Our target is a nucleotidyltransferase domain-containing protein from Actinomycetes.

Here is its sequence: MREIVDATYGPVPVLREQFDGVEGIERVLIYGSWAARRAGEAGEFPNDIDVLVLGSAPRRVLVAIASEVGERLDVPVNVTRLSIEEWETDDPTPFVATLRSRPSFDVMTGNLHV

And here is the starting minibinder, 73 residues long: PSREELEAILRDLEAALRPAEALDEALQRLDRRLERGGVFDKDVPAAVMAMAKIMFYIRRGIRRTREMIEEMS

Co-folded model of the target and the binder:
């Protein structure tokens, strides 16, 4: 029930539409409280949407998309860009290590990582 | 809140938006220049993201305040 409702009325279709076809994007993940709620963890409804974009797309483009999506959804969309190498490293930063250990949702494939 | 109070809030938000847009534009130019020059930097990309969030709240505040004023007519 929750998963279907979230997929229908959540940010996923808008993010997918806006990021689709952008050169240099390899993956788009939602993380943070939104993904935690999607994974069934209790908490308040998210006040913003944290998005990780993996690849080499220009930061200017990603920020413009985030702004557009945020205006459409009436919530802030926070974008961070990492290269695939930074994401897949065996010696991750604390940010990457934490993000890998927490729920994330792949916008393009629909896969939820728990 | 009175219509007069909402109009004052709206003016203050609109007045904040112009310098915020100018700063955002300057930060994005700096970010491009550093990236093009091969300069590794984390502070400017972080500032660009923080600025985007500030501008989101200013713009949303403007929109919501205008809606409140309109509902009073």
């Amino acid at each position: 029930m929750r998963e279907i409702v979230d997929a229908t009325y959540g940010p996923v279709p808008v993010l997918r539409e806006q990021f689709d076809g952008v050169e240099g994007i390899e993956r788009v993940l939602i993380y943070g409280s939104w993904a935690a709620r999607r994974a069934g963890e209790a908490g308040e409804f998210p006040n913003d949407i944290d998005v990780l974009v993996l690849g080499s797309a220009p930061r200017r483009v990603l920020v413009a998309i985030a702004s557009e999506v945020g205006e459409r959804l009436d919530v802030p969309v926070n974008v961070t860009r990492l290269s695939i190498e930074e994401w897949e490293t065996d010696d991750p930063t604390p940010f990457v290590a934490t993000l890998r250990s927490r729920p994330s949702f792949d916008v393009m494939t629909g896969n939820l990582h728990v | 809140p009175s219509r007069e109070e909402l109009e004052a809030i709206l003016r203050d938000l609109e007045a904040a938006l112009r310098p915020a847009e100018a700063l955002d534009e300057a930060l994005q130019r700096l970010d491009r220049r550093l990236e093009r020059g091969g300069v590794f930097d984390k502070d400017v990309p972080a500032a660009v993201m923080a600025m985007a969030k500030i501008m989101f709240y200013i713009r949303r505040g403007i929109r919501r305040t205008r809606e409140m004023i309109e509902e009073m007519s």

All the structures and binding effects that follow are computed predictions, which only experiments could confirm.

We begin by mutating the binder from F to L at position 56, and the result is inferior by the score. F56, on helix 2, lies against the target's G70, D74, V75 and P76. The leucine variant cannot be placed reliably, but a smaller, branched side chain probably covers that surface less well than a flat ring. The starting design remains the parent, the one we build on.

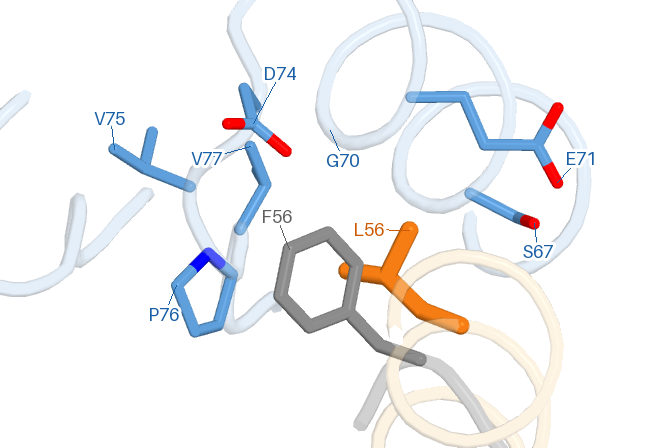
F to L at position 56 is laid onto the parent's pose, with the old side chain gray, the new one orange, and target residues including G70, D74, V75 and P76 blue. Here and below, any dashes link polar atoms that lie close in one sampled model; the discussion ignores those that don't recur across predictions.

The next step, Q to M at position 28, is superior by the score. On helix 1, the glutamine only grazes the target's R60 and V63, whereas methionine settles against both. Its flexible, nonpolar chain plausibly suits the valine and the hydrocarbon stem of the arginine. This variant becomes the parent.

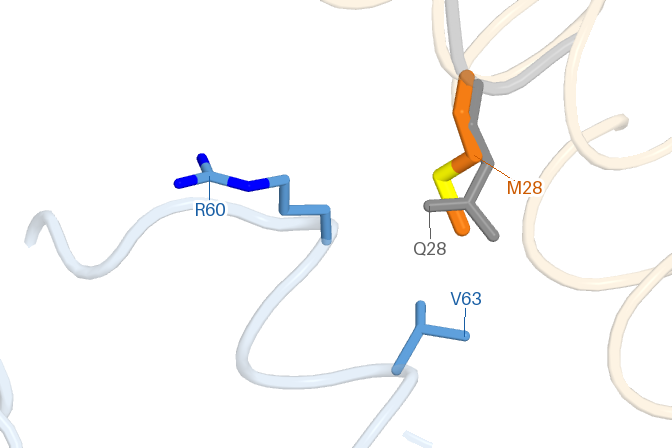
Q to M at position 28 is shown with the target's R60 and V63.

Now take R to K at position 60, which leaves the score about level. The binder's R60, on helix 2, rests against the target's D74 and hydrogen-bonds to its backbone. Lysine forms a salt bridge with D74 instead, while the binder's R64 loses its own bridge to that residue. The gain and losses may roughly cancel, and we keep arginine.

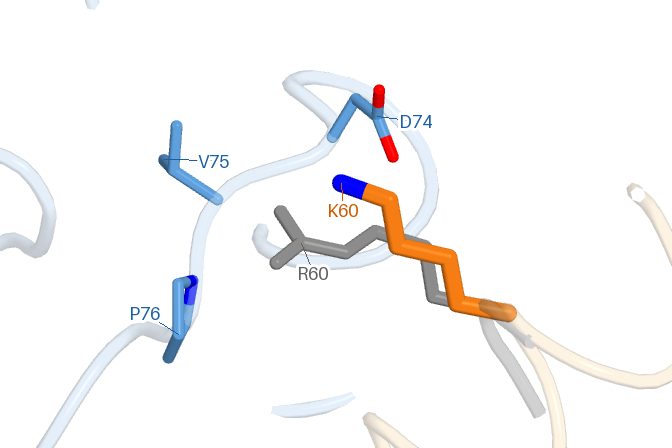
R to K at binder position 60 appears beside the target's D74, V75 and P76.

With D to Y at position 31, the design is inferior by the score. In the parent, D31 on helix 1 makes a salt bridge with the target's R59. We have no dependable pose for the variant, but tyrosine is bulky and neutral, so losing that charge pair is a likely cause. D31 stays.

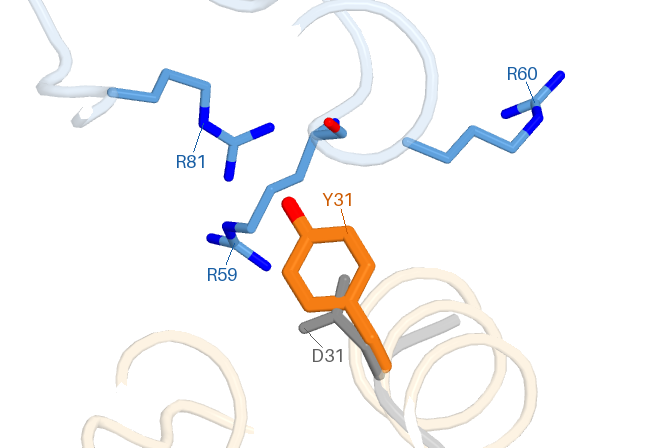
D to Y at position 31 is overlaid on the parent's pose near the target's R59, R60 and R81.

Next we combine M to W at position 49 with R to H at position 63, and the pair is far inferior by the score. The parent's M49 nestles against the target's V63 and V79, and its R63 pairs with the target's E71 and D74. The variant's placement is uncertain. Tryptophan may crowd the valines, and mostly neutral histidine may give up the salt bridges, but we cannot separate the effects. Neither mutation is kept.

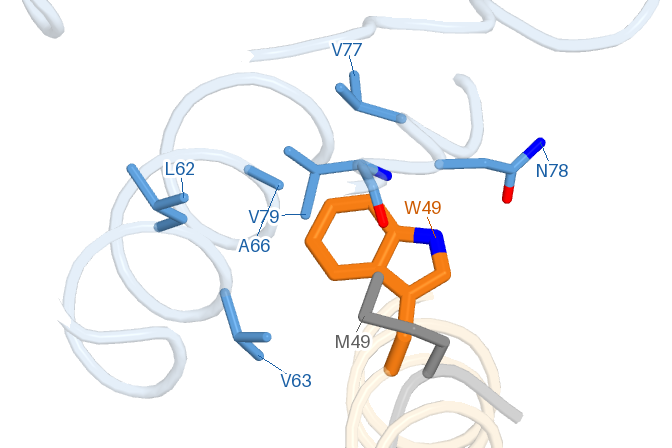
M to W at position 49 is laid onto the parent's pose among the target's L62, V63, A66 and V79.

M to A at position 28, together with R to F at position 60, is inferior by the score. Alanine shortens the side chain that reached the target's R60 and V63, and a phenylalanine ring cannot hydrogen-bond to the backbone of the target's D74. Either could matter, and no trustworthy pose emerges. The parent stands.

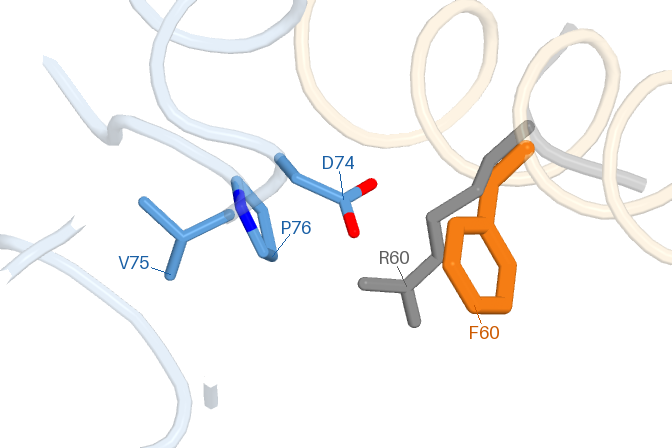
R to F at binder position 60 is drawn with the target's D74, V75 and P76.

We then pair D to N at position 31 with E to L at position 35, and by the score this is inferior. The parent's D31 and E35 form salt bridges with the target's R59 and R81, respectively. The new contacts are unresolved, but both replacements are neutral, which suggests that this arginine-rich patch favors negative charge. We retain both acids.

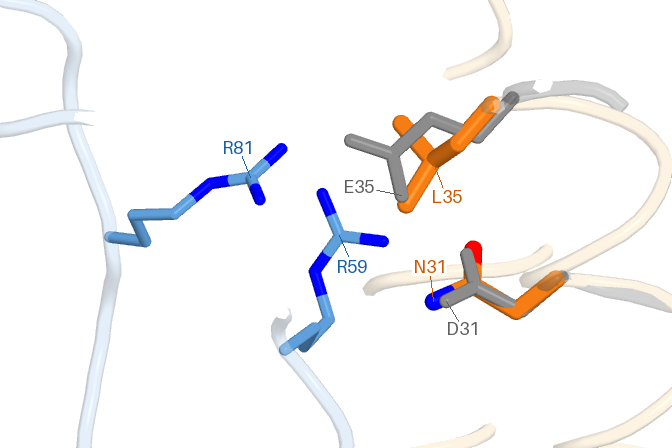
D to N at position 31 and E to L at position 35 are overlaid on the parent's pose by the target's R59 and R81.

R to E at position 64 gives a design that is inferior by the score. The binder's R64 pairs with the target's D74, and the glutamate variant has no reliable pose. That bridge disappeared at little apparent cost when we tried lysine at position 60, so the trouble here may be repulsion between acids. R64 remains.

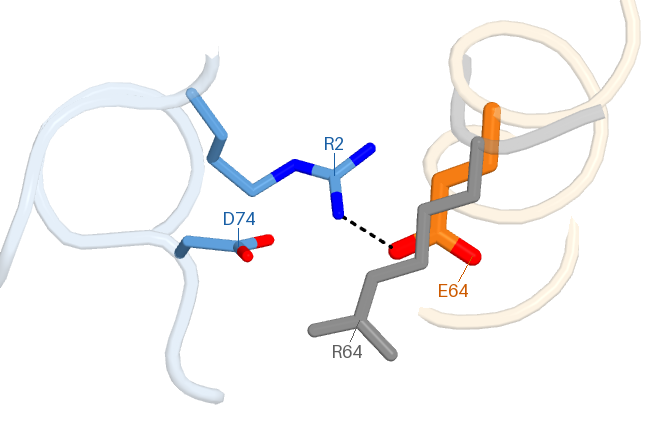
R to E at position 64 is shown with the target's R2 and D74.

Now consider M to D at position 28 with F to D at position 56: far inferior by the score. The parent's M28 leans on the target's R60 and V63, and its F56 covers the surface around the target's G70 and P76. The variant cannot be positioned with confidence. Short, charged side chains presumably pack poorly and are costly to bury, though we cannot divide the blame. We discard both.

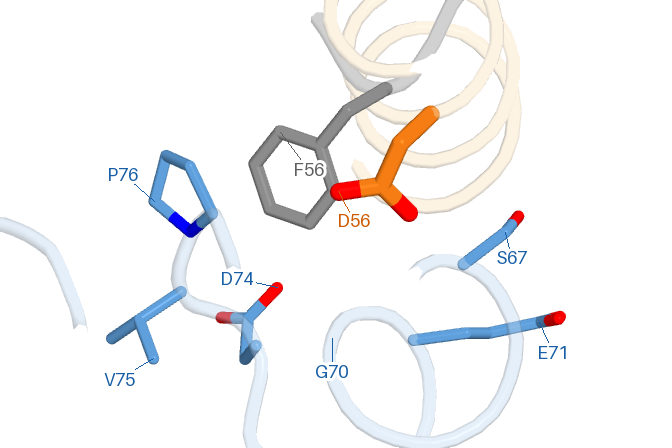
F to D at position 56 is laid onto the parent's pose beside the target's G70, D74, V75 and P76.

Mutating V to P at position 48 is far inferior by the score. V48 only brushes the target's R59 and V63, so its contacts do not explain the drop, and the variant offers no firm pose. Proline lacks a backbone amide hydrogen and may distort helix 2 at this point. Valine stays.

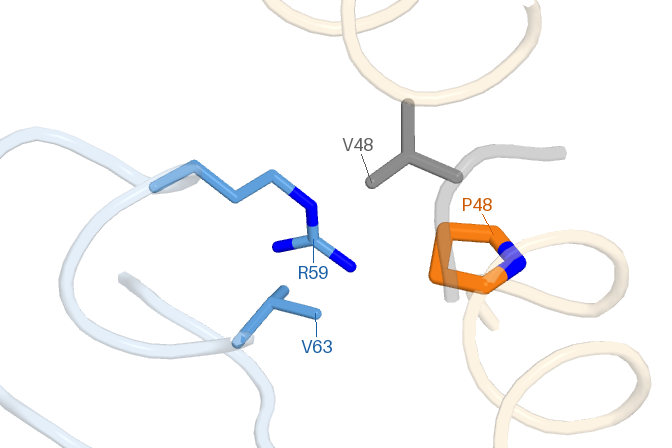
V to P at position 48 appears with the target's R59 and V63.

The following step is A to P at position 52, and it is superior by the score. Alanine scarcely reaches the target's V63, while proline fits against both V63 and A66. The binder's M49 also gains contact with the target's L62, although its E35 loses the bridge to the target's R81. Here the compact ring seems to fill enough space to outweigh any strain on the helix. We carry P52 forward.

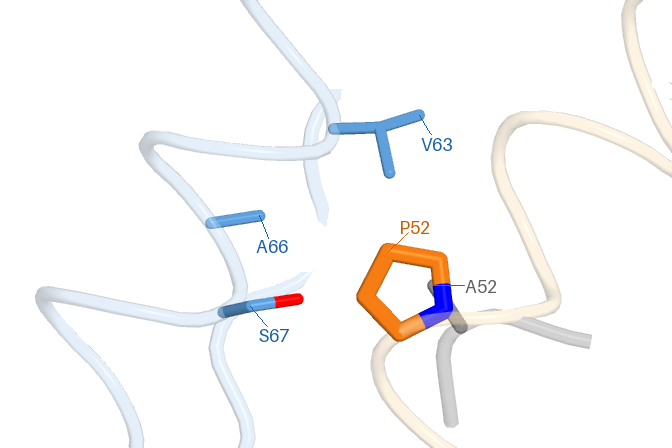
A to P at position 52 is drawn beside the target's V63, A66 and S67.

On this new parent, R to F at position 60, by itself, is inferior by the score. Phenylalanine still touches the target's D74, but arginine's hydrogen bond to the backbone there is gone. Nonpolar contact appears to be a poor substitute beside this acidic loop residue, and we keep arginine.

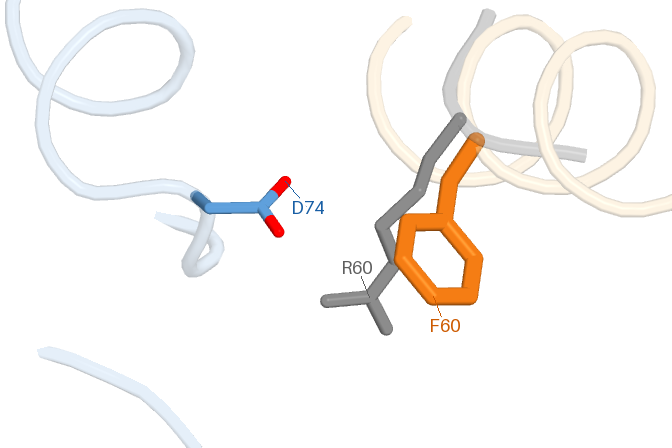
R to F at binder position 60 is shown next to the target's D74.

What about R to Y at position 60? It too is inferior by the score. Despite its hydroxyl, tyrosine does not recover the hydrogen bond to the target's D74, or hold any lasting contact with the target. Since lysine was tolerated and both aromatics fall short, a flexible, positive side chain seems preferred. The parent is unchanged.

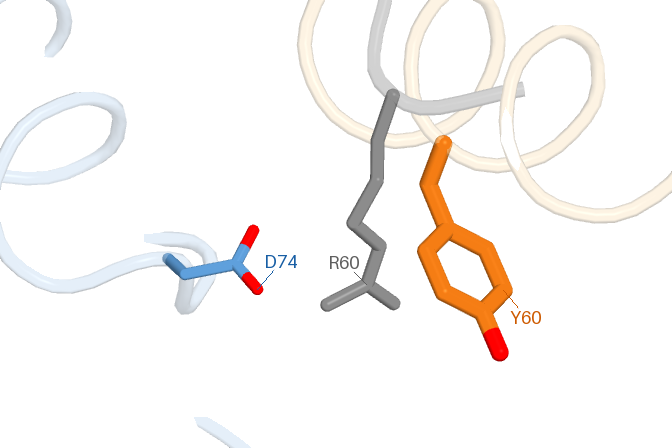
R to Y at binder position 60 appears with the target's D74.

Back on helix 1, R to E at position 32 is superior by the score. The binder's R32 has no stable partner, and in the starting design it sat near the like-charged R60 of the target. Glutamate forms a salt bridge with that arginine, plausibly turning repulsion into attraction. Nearby, the binder's E25 now pairs with the target's R60, while its E35 bridges to the target's R59 and its M28 leans against that same residue. The binder's M49 slips away from the target's L62. E32 joins the parent.

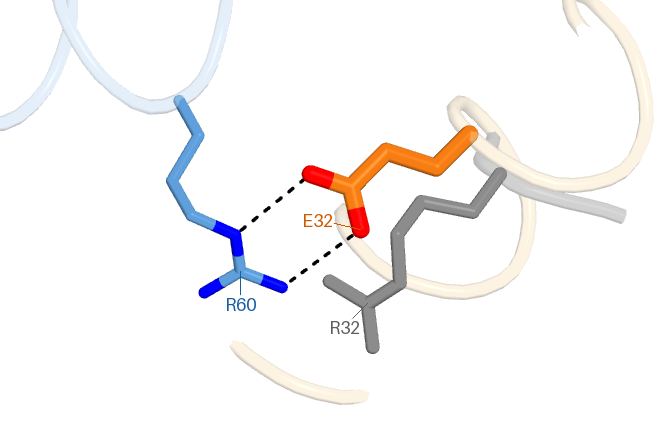
R to E at position 32 is drawn with the target's R60.

F to D at position 56, combined with R to V at position 60, is far inferior by the score. This removes the ring lying across the target's G70, D74, V75 and P76, along with an arginine that, in this parent, makes both a backbone hydrogen bond and a salt bridge with D74. Without a credible pose, we can only infer that those losses, and perhaps a new acid near D74, are responsible. Neither mutation goes forward.

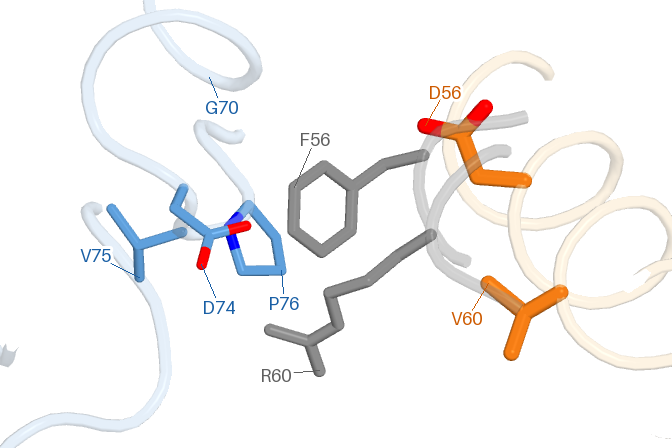
F to D at position 56 and R to V at position 60 are shown with the target's G70, D74, V75 and P76.

Next come D to S at position 24 and M to Q at position 28, and together they are superior by the score. Position 24 only skims the target's V63, before and after. Glutamine gives up methionine's contact with the target's R59, but lies against the target's R60 and V63 and adds a hydrogen bond to that R60. The binder's M49 regains the target's L62.

Notice that glutamine hardly engaged these residues in the starting design, so its value may depend on its neighbors. We cannot credit either mutation alone, and both enter the parent.

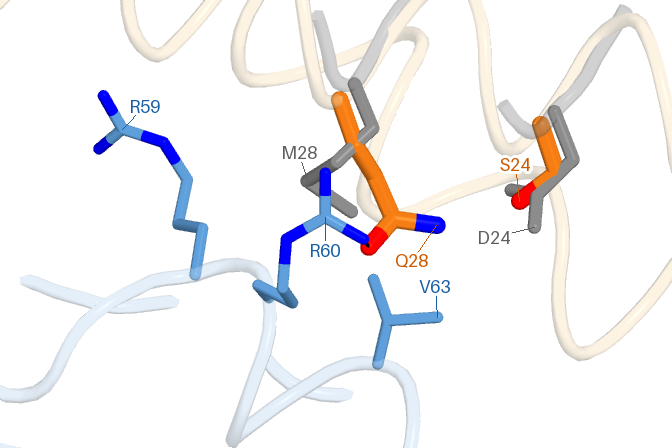
D to S at position 24 and M to Q at position 28 appear with the target's R59, R60 and V63.

K to H at position 53 is roughly equal to the parent by the score. Both side chains rest on the target's P76. Lysine makes a salt bridge with the target's D48, whereas histidine hydrogen-bonds to the target's N78. That looks like an even exchange, and we stay with lysine.

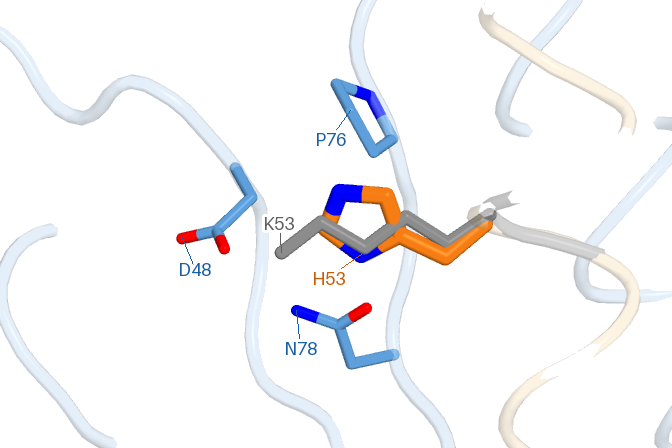
K to H at position 53 is drawn among the target's D48, P76 and N78.

With P to Q at position 52, the design is far inferior by the score. Glutamine keeps contact with the target's V63 but loses A66. The effects spread: the binder's Q28 loses its hydrogen bond to the target's R60 and its packing against V63, and the binder's M49 leaves the target's L62. A longer, polar side chain probably fits this close approach badly and shifts the binder. Proline stays.

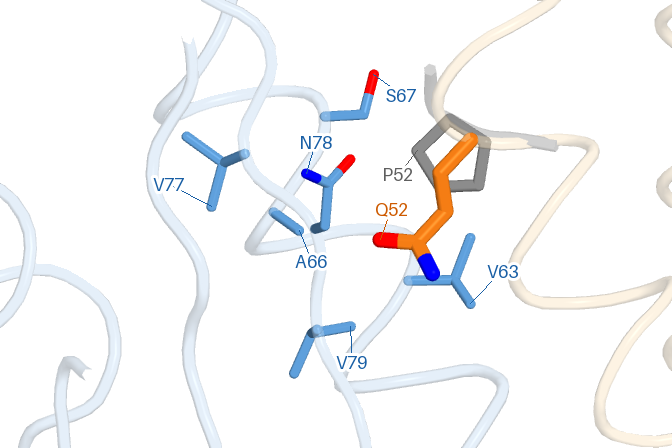
P to Q at position 52 is shown with target residues including V63, A66 and S67.

E to R at position 32 is inferior by the score. The salt bridge with the target's R60 gives way to a glancing contact. The binder's E25 and Q28 also lose their polar bonds to that arginine, and Q28 comes off the target's V63. This mirrors the earlier step at position 32 and supports the idea that an acid here helps organize its neighbors. We keep glutamate.

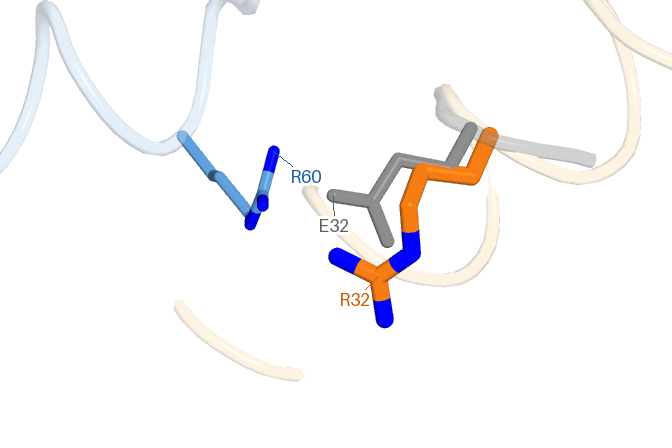
E to R at position 32 appears beside the target's R60.

The best design overall therefore carries D to S at position 24, R to E at position 32 and A to P at position 52. It is far superior to the start by the score, and its interface is predicted with confidence.

Here is its sequence: PSREELEAILRDLEAALRPAEALSEALQRLDERLERGGVFDKDVPAAVMAMPKIMFYIRRGIRRTREMIEEMS

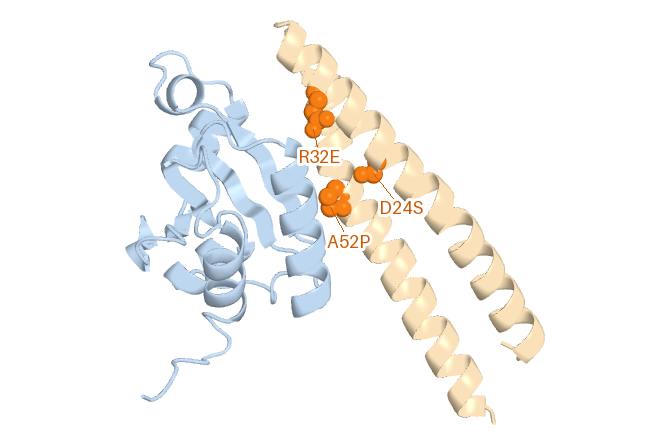
The whole final complex is shown with the target pale blue, the binder pale orange, and the side chains that differ from the start as orange spheres.

So what does this target want from a binder? On helix 1, the predictions favor acids facing its arginines: E25 and E32 for the target's R60, D31 for its R59, and E35 for its R59 and R81. Position 28 does well with a side chain long enough to lie against the target's R60 and V63, and in the final setting glutamine adds a hydrogen bond.

On helix 2, they favor closely fitted nonpolar contacts. That means a flexible M49 against the target's R59, L62, V63 and V79, a compact P52 against its V63 and A66, and an aromatic F56 over its G70 and the loop from D74 to P76. The binder's P45 and Y57 touch the target's R59 and P76, respectively, but were never varied. Position 53 accepts lysine or histidine. Near the target's D74, positive side chains appear preferable at binder positions 60, 63 and 64, although only R63 holds a salt bridge there in the final model.

The predictions argue against placing like charges opposite the target's R60 or D74, neutralizing the acids that face its R59 and R81, or giving up the ring at binder position 56. They also disfavor aromatics at binder position 60 and glutamine at 52. And proline has to be judged site by site: it is favored at position 52 and strongly disfavored just one turn away, at 48.